Interviewer: The target is the addiction module toxin RelE: MRVISKKKLKDFWRVHPDAEQQLRAWYTKTKYAQWTTPTDVKADYRNASFIANNRVIFNIKGNNYRLVAAINYSFSVVYIRFVGTHKEYDQIDVSTV

The starting binder is a nanobody: QVQLQESGGGLVQAGGSLRLSCAASGSIGRILNYGWYRQAPGKQRELLASIDDGGNTKYADSVKDRFTISRDNAKNTVYLQINSLKPEDTAVYYCNSLILTPSDLLLSYWGQGTQVTVSS

Computed backbone of the complex, before any changes:
């Protein structure tokens, strides 16, 4: 998948250094993944949540952090919409972020 | 809003060639991808070719070596050169784009299609 962008992850783990290892692992796995359906994502990330507008919610470092991505399967693009703490996640509208 | 307009379709004899064009207009932020699709009556729409904003291309095996995708970023236009046309290439040809809007949304847009008819 083409991930847009690693910079958003780097900016987050500069503030939250304990997220770096898990976010790097997510980025590498996603970059080399060939997801063509939500089922392919679920096979790689069993705890991923799927919502409207092709958005997927990933748990990072257990329940500590959430990552929201918009996925276009036809062109193999993963667009990072949000990365934050569980508390910050509770304050957003995931369908519009 | 973004609009896609296909052109260059028509009636052509087998063995002939056409160049399809698709121009994007409106509130365009960044066009990440173009794709060319076709749909024959009673069949599913199929992806023929795609090109990203880095110039990386992909082709369906069915059209590999006959079709060439290209883009002109200055004109917000994608092209499909279709050579050695066969009657089985008869379909409506659609342009699709994946766009980052100025509002930072990832959206996909479709054109209305252009008819290609290949006579024997």
């Amino acid at each position: 998948m083409r991930v847009i962008s690693k910079k958003k992850l780097k900016d987050f783990w500069r503030v939250h250094p304990d997220a770096e290892q898990q976010l790097r692992a997510w980025y590498t796995k996603t970059k080399y993944a060939q997801w063509t359906t939500p089922t392919d994502v679920k096979a790689d990330y069993r705890n991923a949540s799927f919502i409207a507008n092709n958005r997927v919610i990933f748990n990072i470092k257990g329940n500590n952090y959430r990552l929201v991505a918009a996925i276009n399967y036809s062109f193999s693009v993963v667009y990072i919409r949000f990365v934050g703490t569980h508390k910050e996640y509770d304050q957003i509208d995931v369908s519009t972020v | 809003q973004v609009q896609l307009q296909e052109s260059g379709g028509g009636l052509v004899q087998a063995g002939g060639s056409l160049r399809l064009s698709c121009a994007a207009s409106g509130s365009i932020g960044r066009i990440l991808n173009y794709g060319w699709y076709r749909q024959a009556p009673g069949k599913q729409r199929e992806l023929l070719a795609s090109i990203d904003d880095g110039g990386n291309t992909k082709y369906a095996d069915s059209v590999k070596d006959r079709f060439t995708i290209s883009r002109d970023n200055a004109k917000n236009t994608v092209y499909l050169q279709i050579n050695s046309l066969k009657p089985e290439d008869t379909a409506v040809y659609y342009c699709n784009s994946l766009i980052l809007t100025p509002s930072d949304l990832l959206l996909s847009y479709w054109g209305q299609g252009t008819q290609v008819t290949v006579s024997s």

Where do they meet?

Designer: The site spans the target's strand residues Arg2, Ile4, Arg55, Ala70, Ile71, Asn72, Val77, Tyr79 and Arg81, and loop residues Ser74, Phe75, Thr96 and Val97. Nanobody numbering is sequential. All structures and binding effects here are computed, and none is tested experimentally.

Interviewer: The first round is D104V in CDR3. How should it compare with the parent sequence, our best so far?

Designer: The binder's Asp104 packs against and hydrogen-bonds to the target's Tyr79, and holds Arg81 through a salt bridge and backbone hydrogen bond. Binding is likely impaired. Valine touches Arg81 and makes a backbone hydrogen bond to Arg55, while the binder's Leu106 gains contacts and Ser50 leaves the target's Phae75 ring. The lost polar pairing probably outweighs the gains.

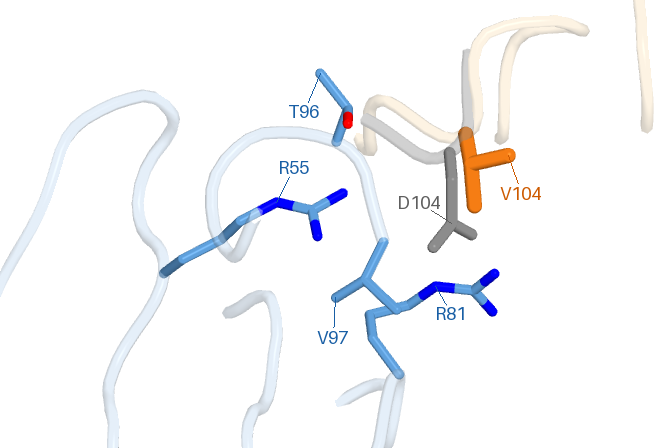
D104V near the target's Arg55 and Arg81, with the old binder overlaid on the new pose, old side chain gray, new orange and target residues blue. These views use one predicted model apiece and draw its polar contacts as dashes; the text follows the consensus of the predictions, so the two can differ.

Interviewer: What's the likely effect of L100P?

Designer: Leu100, in CDR3, rests against the target's Tyr79. Expect a large loss. No reliable pose emerges, perhaps because proline constrains the loop and has less reach.

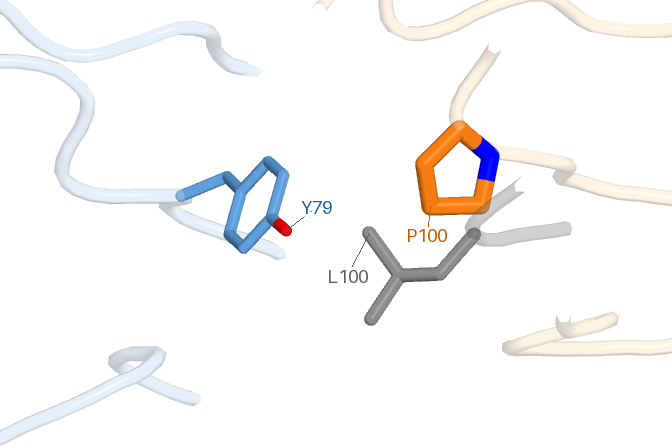
L100P beside the target's Tyr79.

Interviewer: Does S108D make a weaker binder?

Designer: Ser108, in CDR3, grazes the target's Asn72. Yes, weaker in the prediction. Aspartate gains a hydrogen bond to Asn72, so contacts don't explain the loss; stripping water from its charge may be costly.

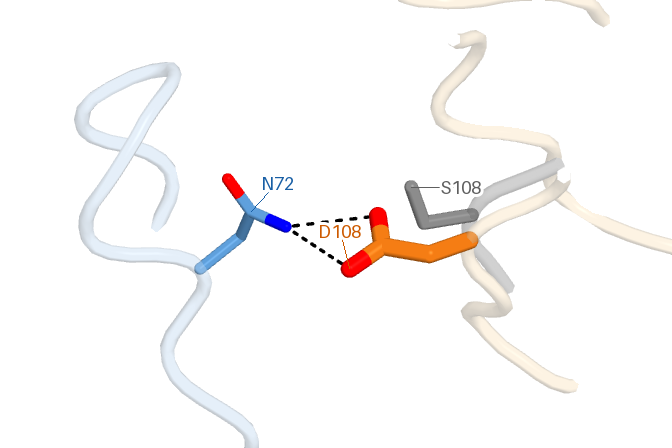
S108D beside the target's Asn72.

Interviewer: Is N96F an upgrade?

Designer: Asn96, in CDR3, lies against the target's Phe75. No, a large predicted downgrade. The complex has no convincing pose, possibly because another ring won't fit there.

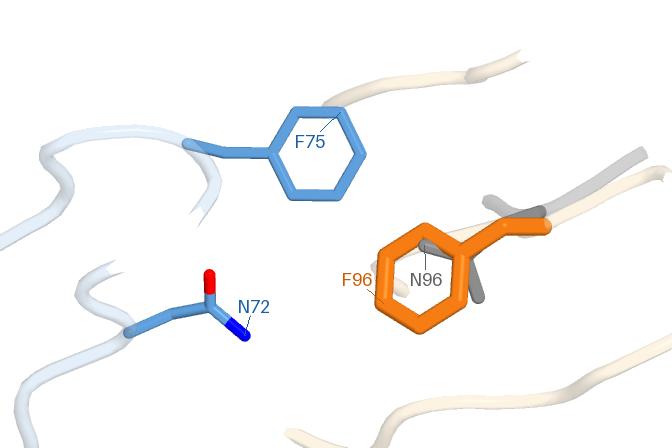
N96F near the target's Asn72 and Phe75.

Interviewer: What do you expect from L100R?

Designer: The parent sequence still has leucine against the target's Tyr79. Binding is likely much impaired. The pose becomes uncertain, and a long, charged side chain probably suits this nonpolar contact poorly.

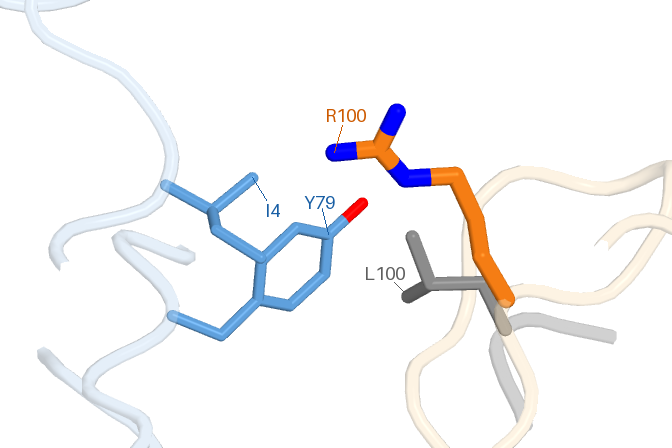
L100R near the target's Ile4 and Tyr79.

Interviewer: What's the likely effect of L106M?

Designer: Leu106, in CDR3, also leans on the target's Tyr79. Likely a gain, so the change joins the parent sequence. Methionine keeps that contact and reaches Ala70, Ile71 and Asn72, perhaps because its flexible chain follows the strand.

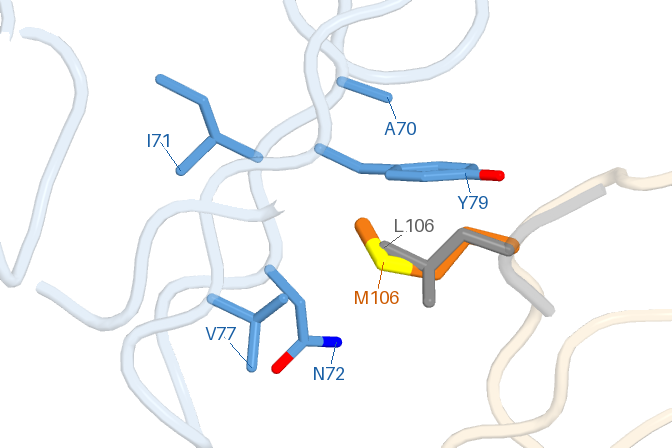
L106M with the target's Ala70, Ile71, Asn72, Val77 and Tyr79.

Interviewer: Would L100A weaken binding?

Designer: It shortens the leucine touching the target's Tyr79. Yes, the prediction is far weaker. There is no dependable pose, which suggests a methyl group cannot fill the space.

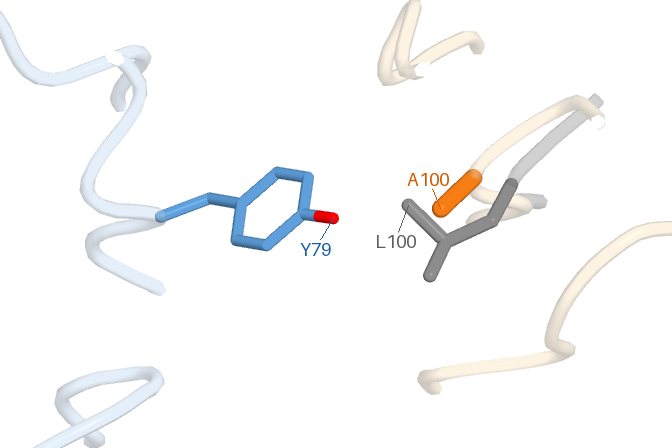
L100A beside the target's Tyr79.

Interviewer: Is L100I an upgrade?

Designer: This replaces the same leucine against the target's Tyr79. Yes, a predicted upgrade, and it carries forward. Isoleucine touches the same ring, so contacts alone don't explain it. It keeps the nonpolar bulk, and its different branching may fit better.

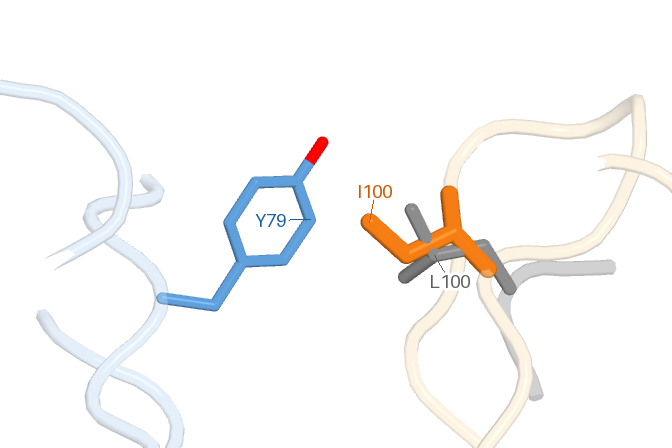
L100I beside the target's Tyr79.

Interviewer: How does L32Y compare with the parent sequence?

Designer: Leu32, in CDR1, sits against the target's Ile4. Binding is likely far worse. The binder finds no trustworthy placement; tyrosine may be too bulky for this aliphatic contact.

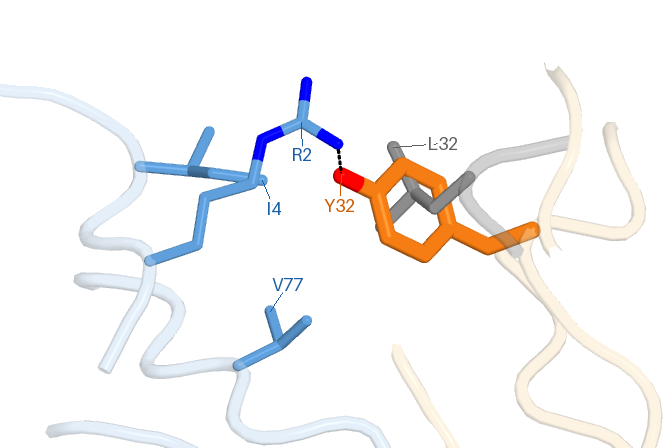
L32Y near the target's Arg2, Ile4 and Val77.

Interviewer: What might D53G do?

Designer: Asp53, in CDR2, forms a salt bridge with the target's Arg2. Likely a large loss, with no reliable pose. Glycine removes the countercharge, which may matter especially because the binder's positive Arg30 lies near Arg2. It could also loosen the loop.

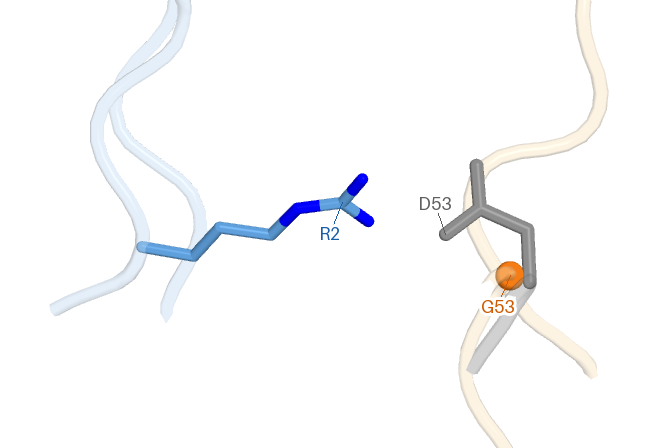
D53G near the target's Arg2, with the variant overlaid on the earlier pose.

Interviewer: Does G35I give a weaker binder?

Designer: Gly35, in CDR1, only brushes the target's Phe75. Yes, much weaker as modeled. Isoleucine contacts the ring, but the binder shifts and its Ser50 loses touch with Phe75. Glycine probably leaves room that the ring needs.

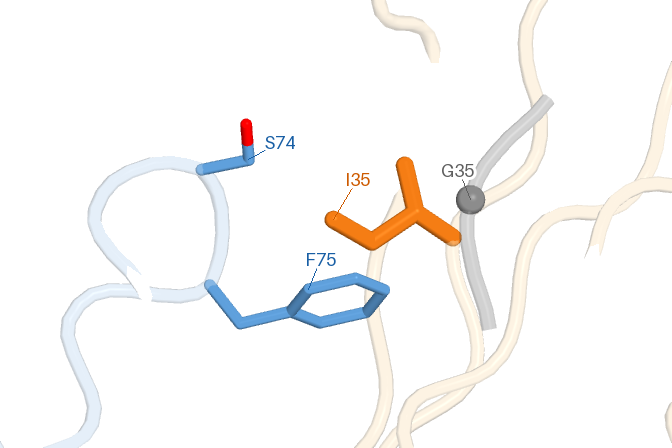
G35I near the target's Ser74 and Phe75.

Interviewer: Would Y34I be an upgrade?

Designer: Tyr34, in CDR1, hardly contacts the target's Phe75. More of a predicted sidegrade, so tyrosine stays. Isoleucine is equally peripheral. The binder's Asn96 stops packing against Phe75, as does Asp104 against the target's Tyr79, apparently at little cost.

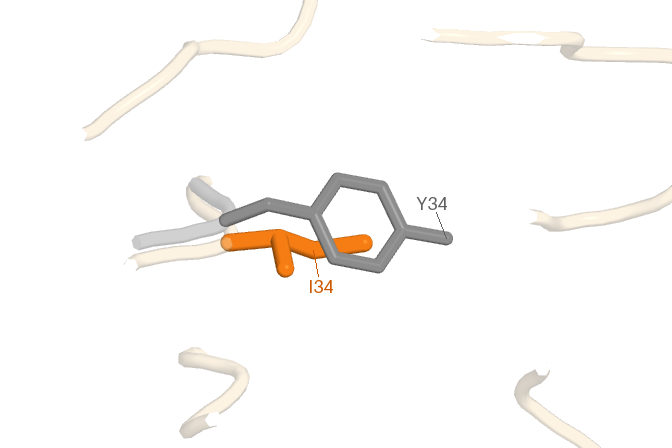
Y34I, with no target residue close enough to draw.

Interviewer: What is expected from the reversal, M106L?

Designer: Met106 now touches the target's Ala70, Ile71, Asn72, Val77 and Tyr79. Binding is likely comparable, and methionine stays. Leucine retains Ala70, Val77 and Tyr79, more than it reached originally. With Ile100 in the binder, methionine's advantage seems to fade.

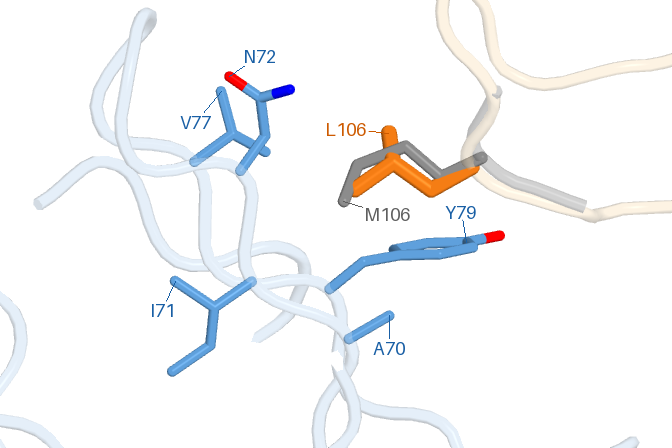
M106L with the target's Ala70, Ile71, Asn72, Val77 and Tyr79.

Interviewer: What's the likely effect of L105Q?

Designer: Leu105, in CDR3, skims the target's Arg55 and Thr96. Likely a gain, and it enters the parent sequence. Glutamine hydrogen-bonds to Arg55, plausibly giving that charged residue a better partner than an underused leucine.

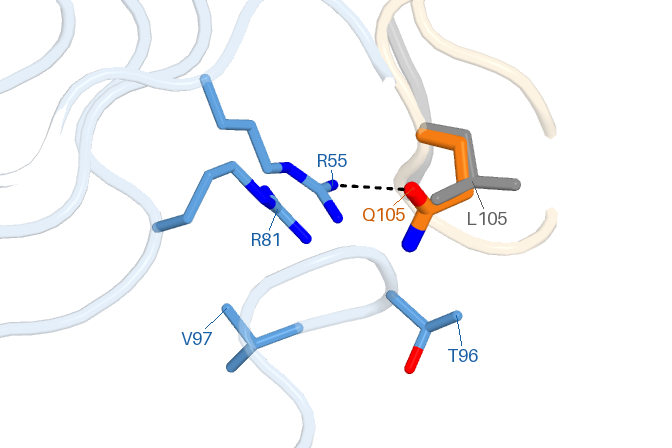
L105Q near the target's Arg55, Arg81, Thr96 and Val97.

Interviewer: Is the binder weaker with N33L?

Designer: Asn33, in CDR1, rests on the target's Phae75. Yes, predicted to be far weaker. The pose moves and leucine meets Arg2 instead. The binder's Arg30 and Leu32 reach the target's Tyr79, and Ser50 trades Phe75 for a hydrogen bond to Arg2. Arg30 escapes its like-charge neighbor, but Asp53 loses its salt bridge. Asparagine may help hold the original arrangement.

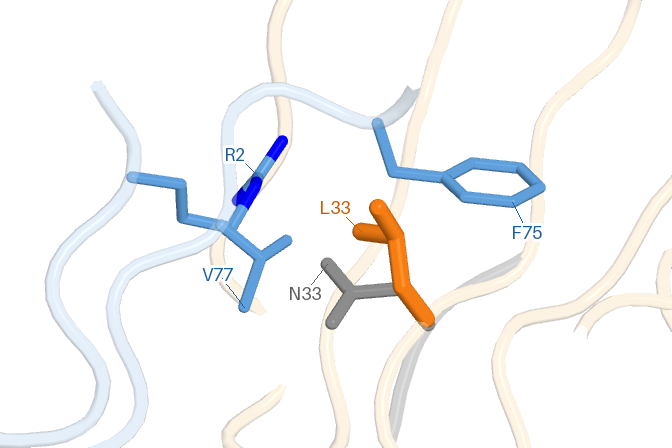
N33L near the target's Arg2, Phe75 and Val77, with the old binder overlaid on the new pose.

Interviewer: Is D104W an upgrade?

Designer: Asp104 still engages the target's Tyr79 and Arg81. No, a predicted downgrade. Tryptophan keeps only the backbone hydrogen bond to Arg81. As with valine, hydrophobic surface seems a poor substitute for the carboxylate.

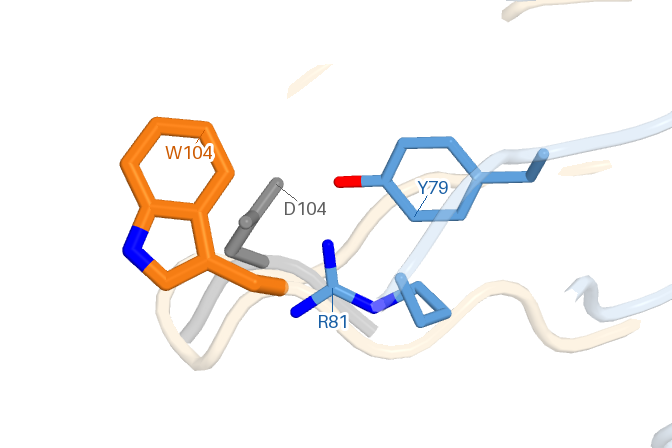
D104W beside the target's Tyr79 and Arg81.

Interviewer: How should Y34Q fare against the parent sequence?

Designer: Tyr34 remains at the fringe of the target's Phe75. Binding is likely comparable, so the change isn't kept. Glutamine also just grazes the ring, suggesting this side chain contributes little.

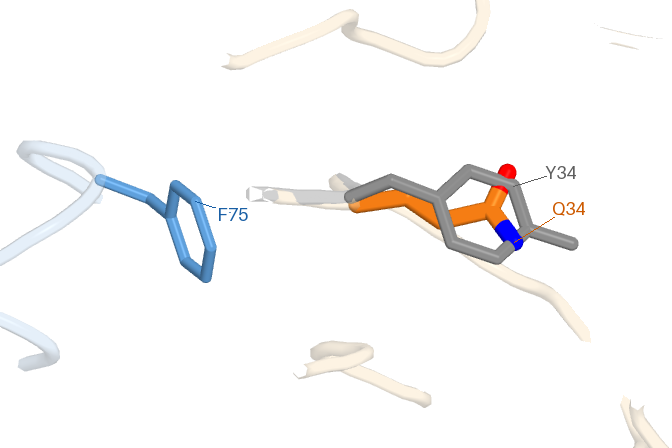
Y34Q near the target's Phe75.

Interviewer: Which design comes out best overall?

Designer: The one combining L100I, L105Q and L106M, with a confidently modeled interface and far better predicted binding than the start: QVQLQESGGGLVQAGGSLRLSCAASGSIGRILNYGWYRQAPGKQRELLASIDDGGNTKYADSVKDRFTISRDNAKNTVYLQINSLKPEDTAVYYCNSLIITPSDQMLSYWGQGTQVTVSS

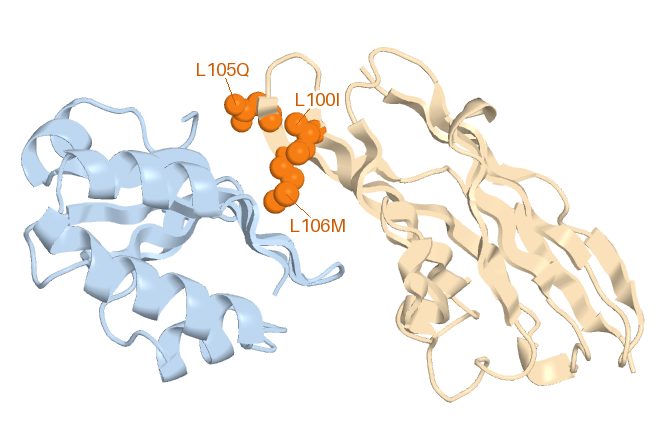
The final complex, target pale blue and binder pale orange, with changed side chains as orange spheres.

Interviewer: So what does this target want from a binder?

Designer: The predictions favor medium-sized nonpolar side chains over the target's strands: the binder's Leu32 on Ile4, Ile100 on Tyr79, and methionine or leucine at 106 across Ala70, Val77 and Tyr79. Leu98, never varied, covers Asn72, Phe75 and Val77.

The target's arginines favor acidic or polar partners: Asp53 for Arg2, Asp104 for Arg81 and Gln105 for Arg55. Around its Phe75, the models prefer the binder's compact Asn33, Gly35 and Asn96, while position 34 tolerates variety.

They disfavor hydrophobic bulk crowding that ring, tyrosine at 32, proline, arginine or alanine at 100, aspartate at 108, and giving up either salt bridge.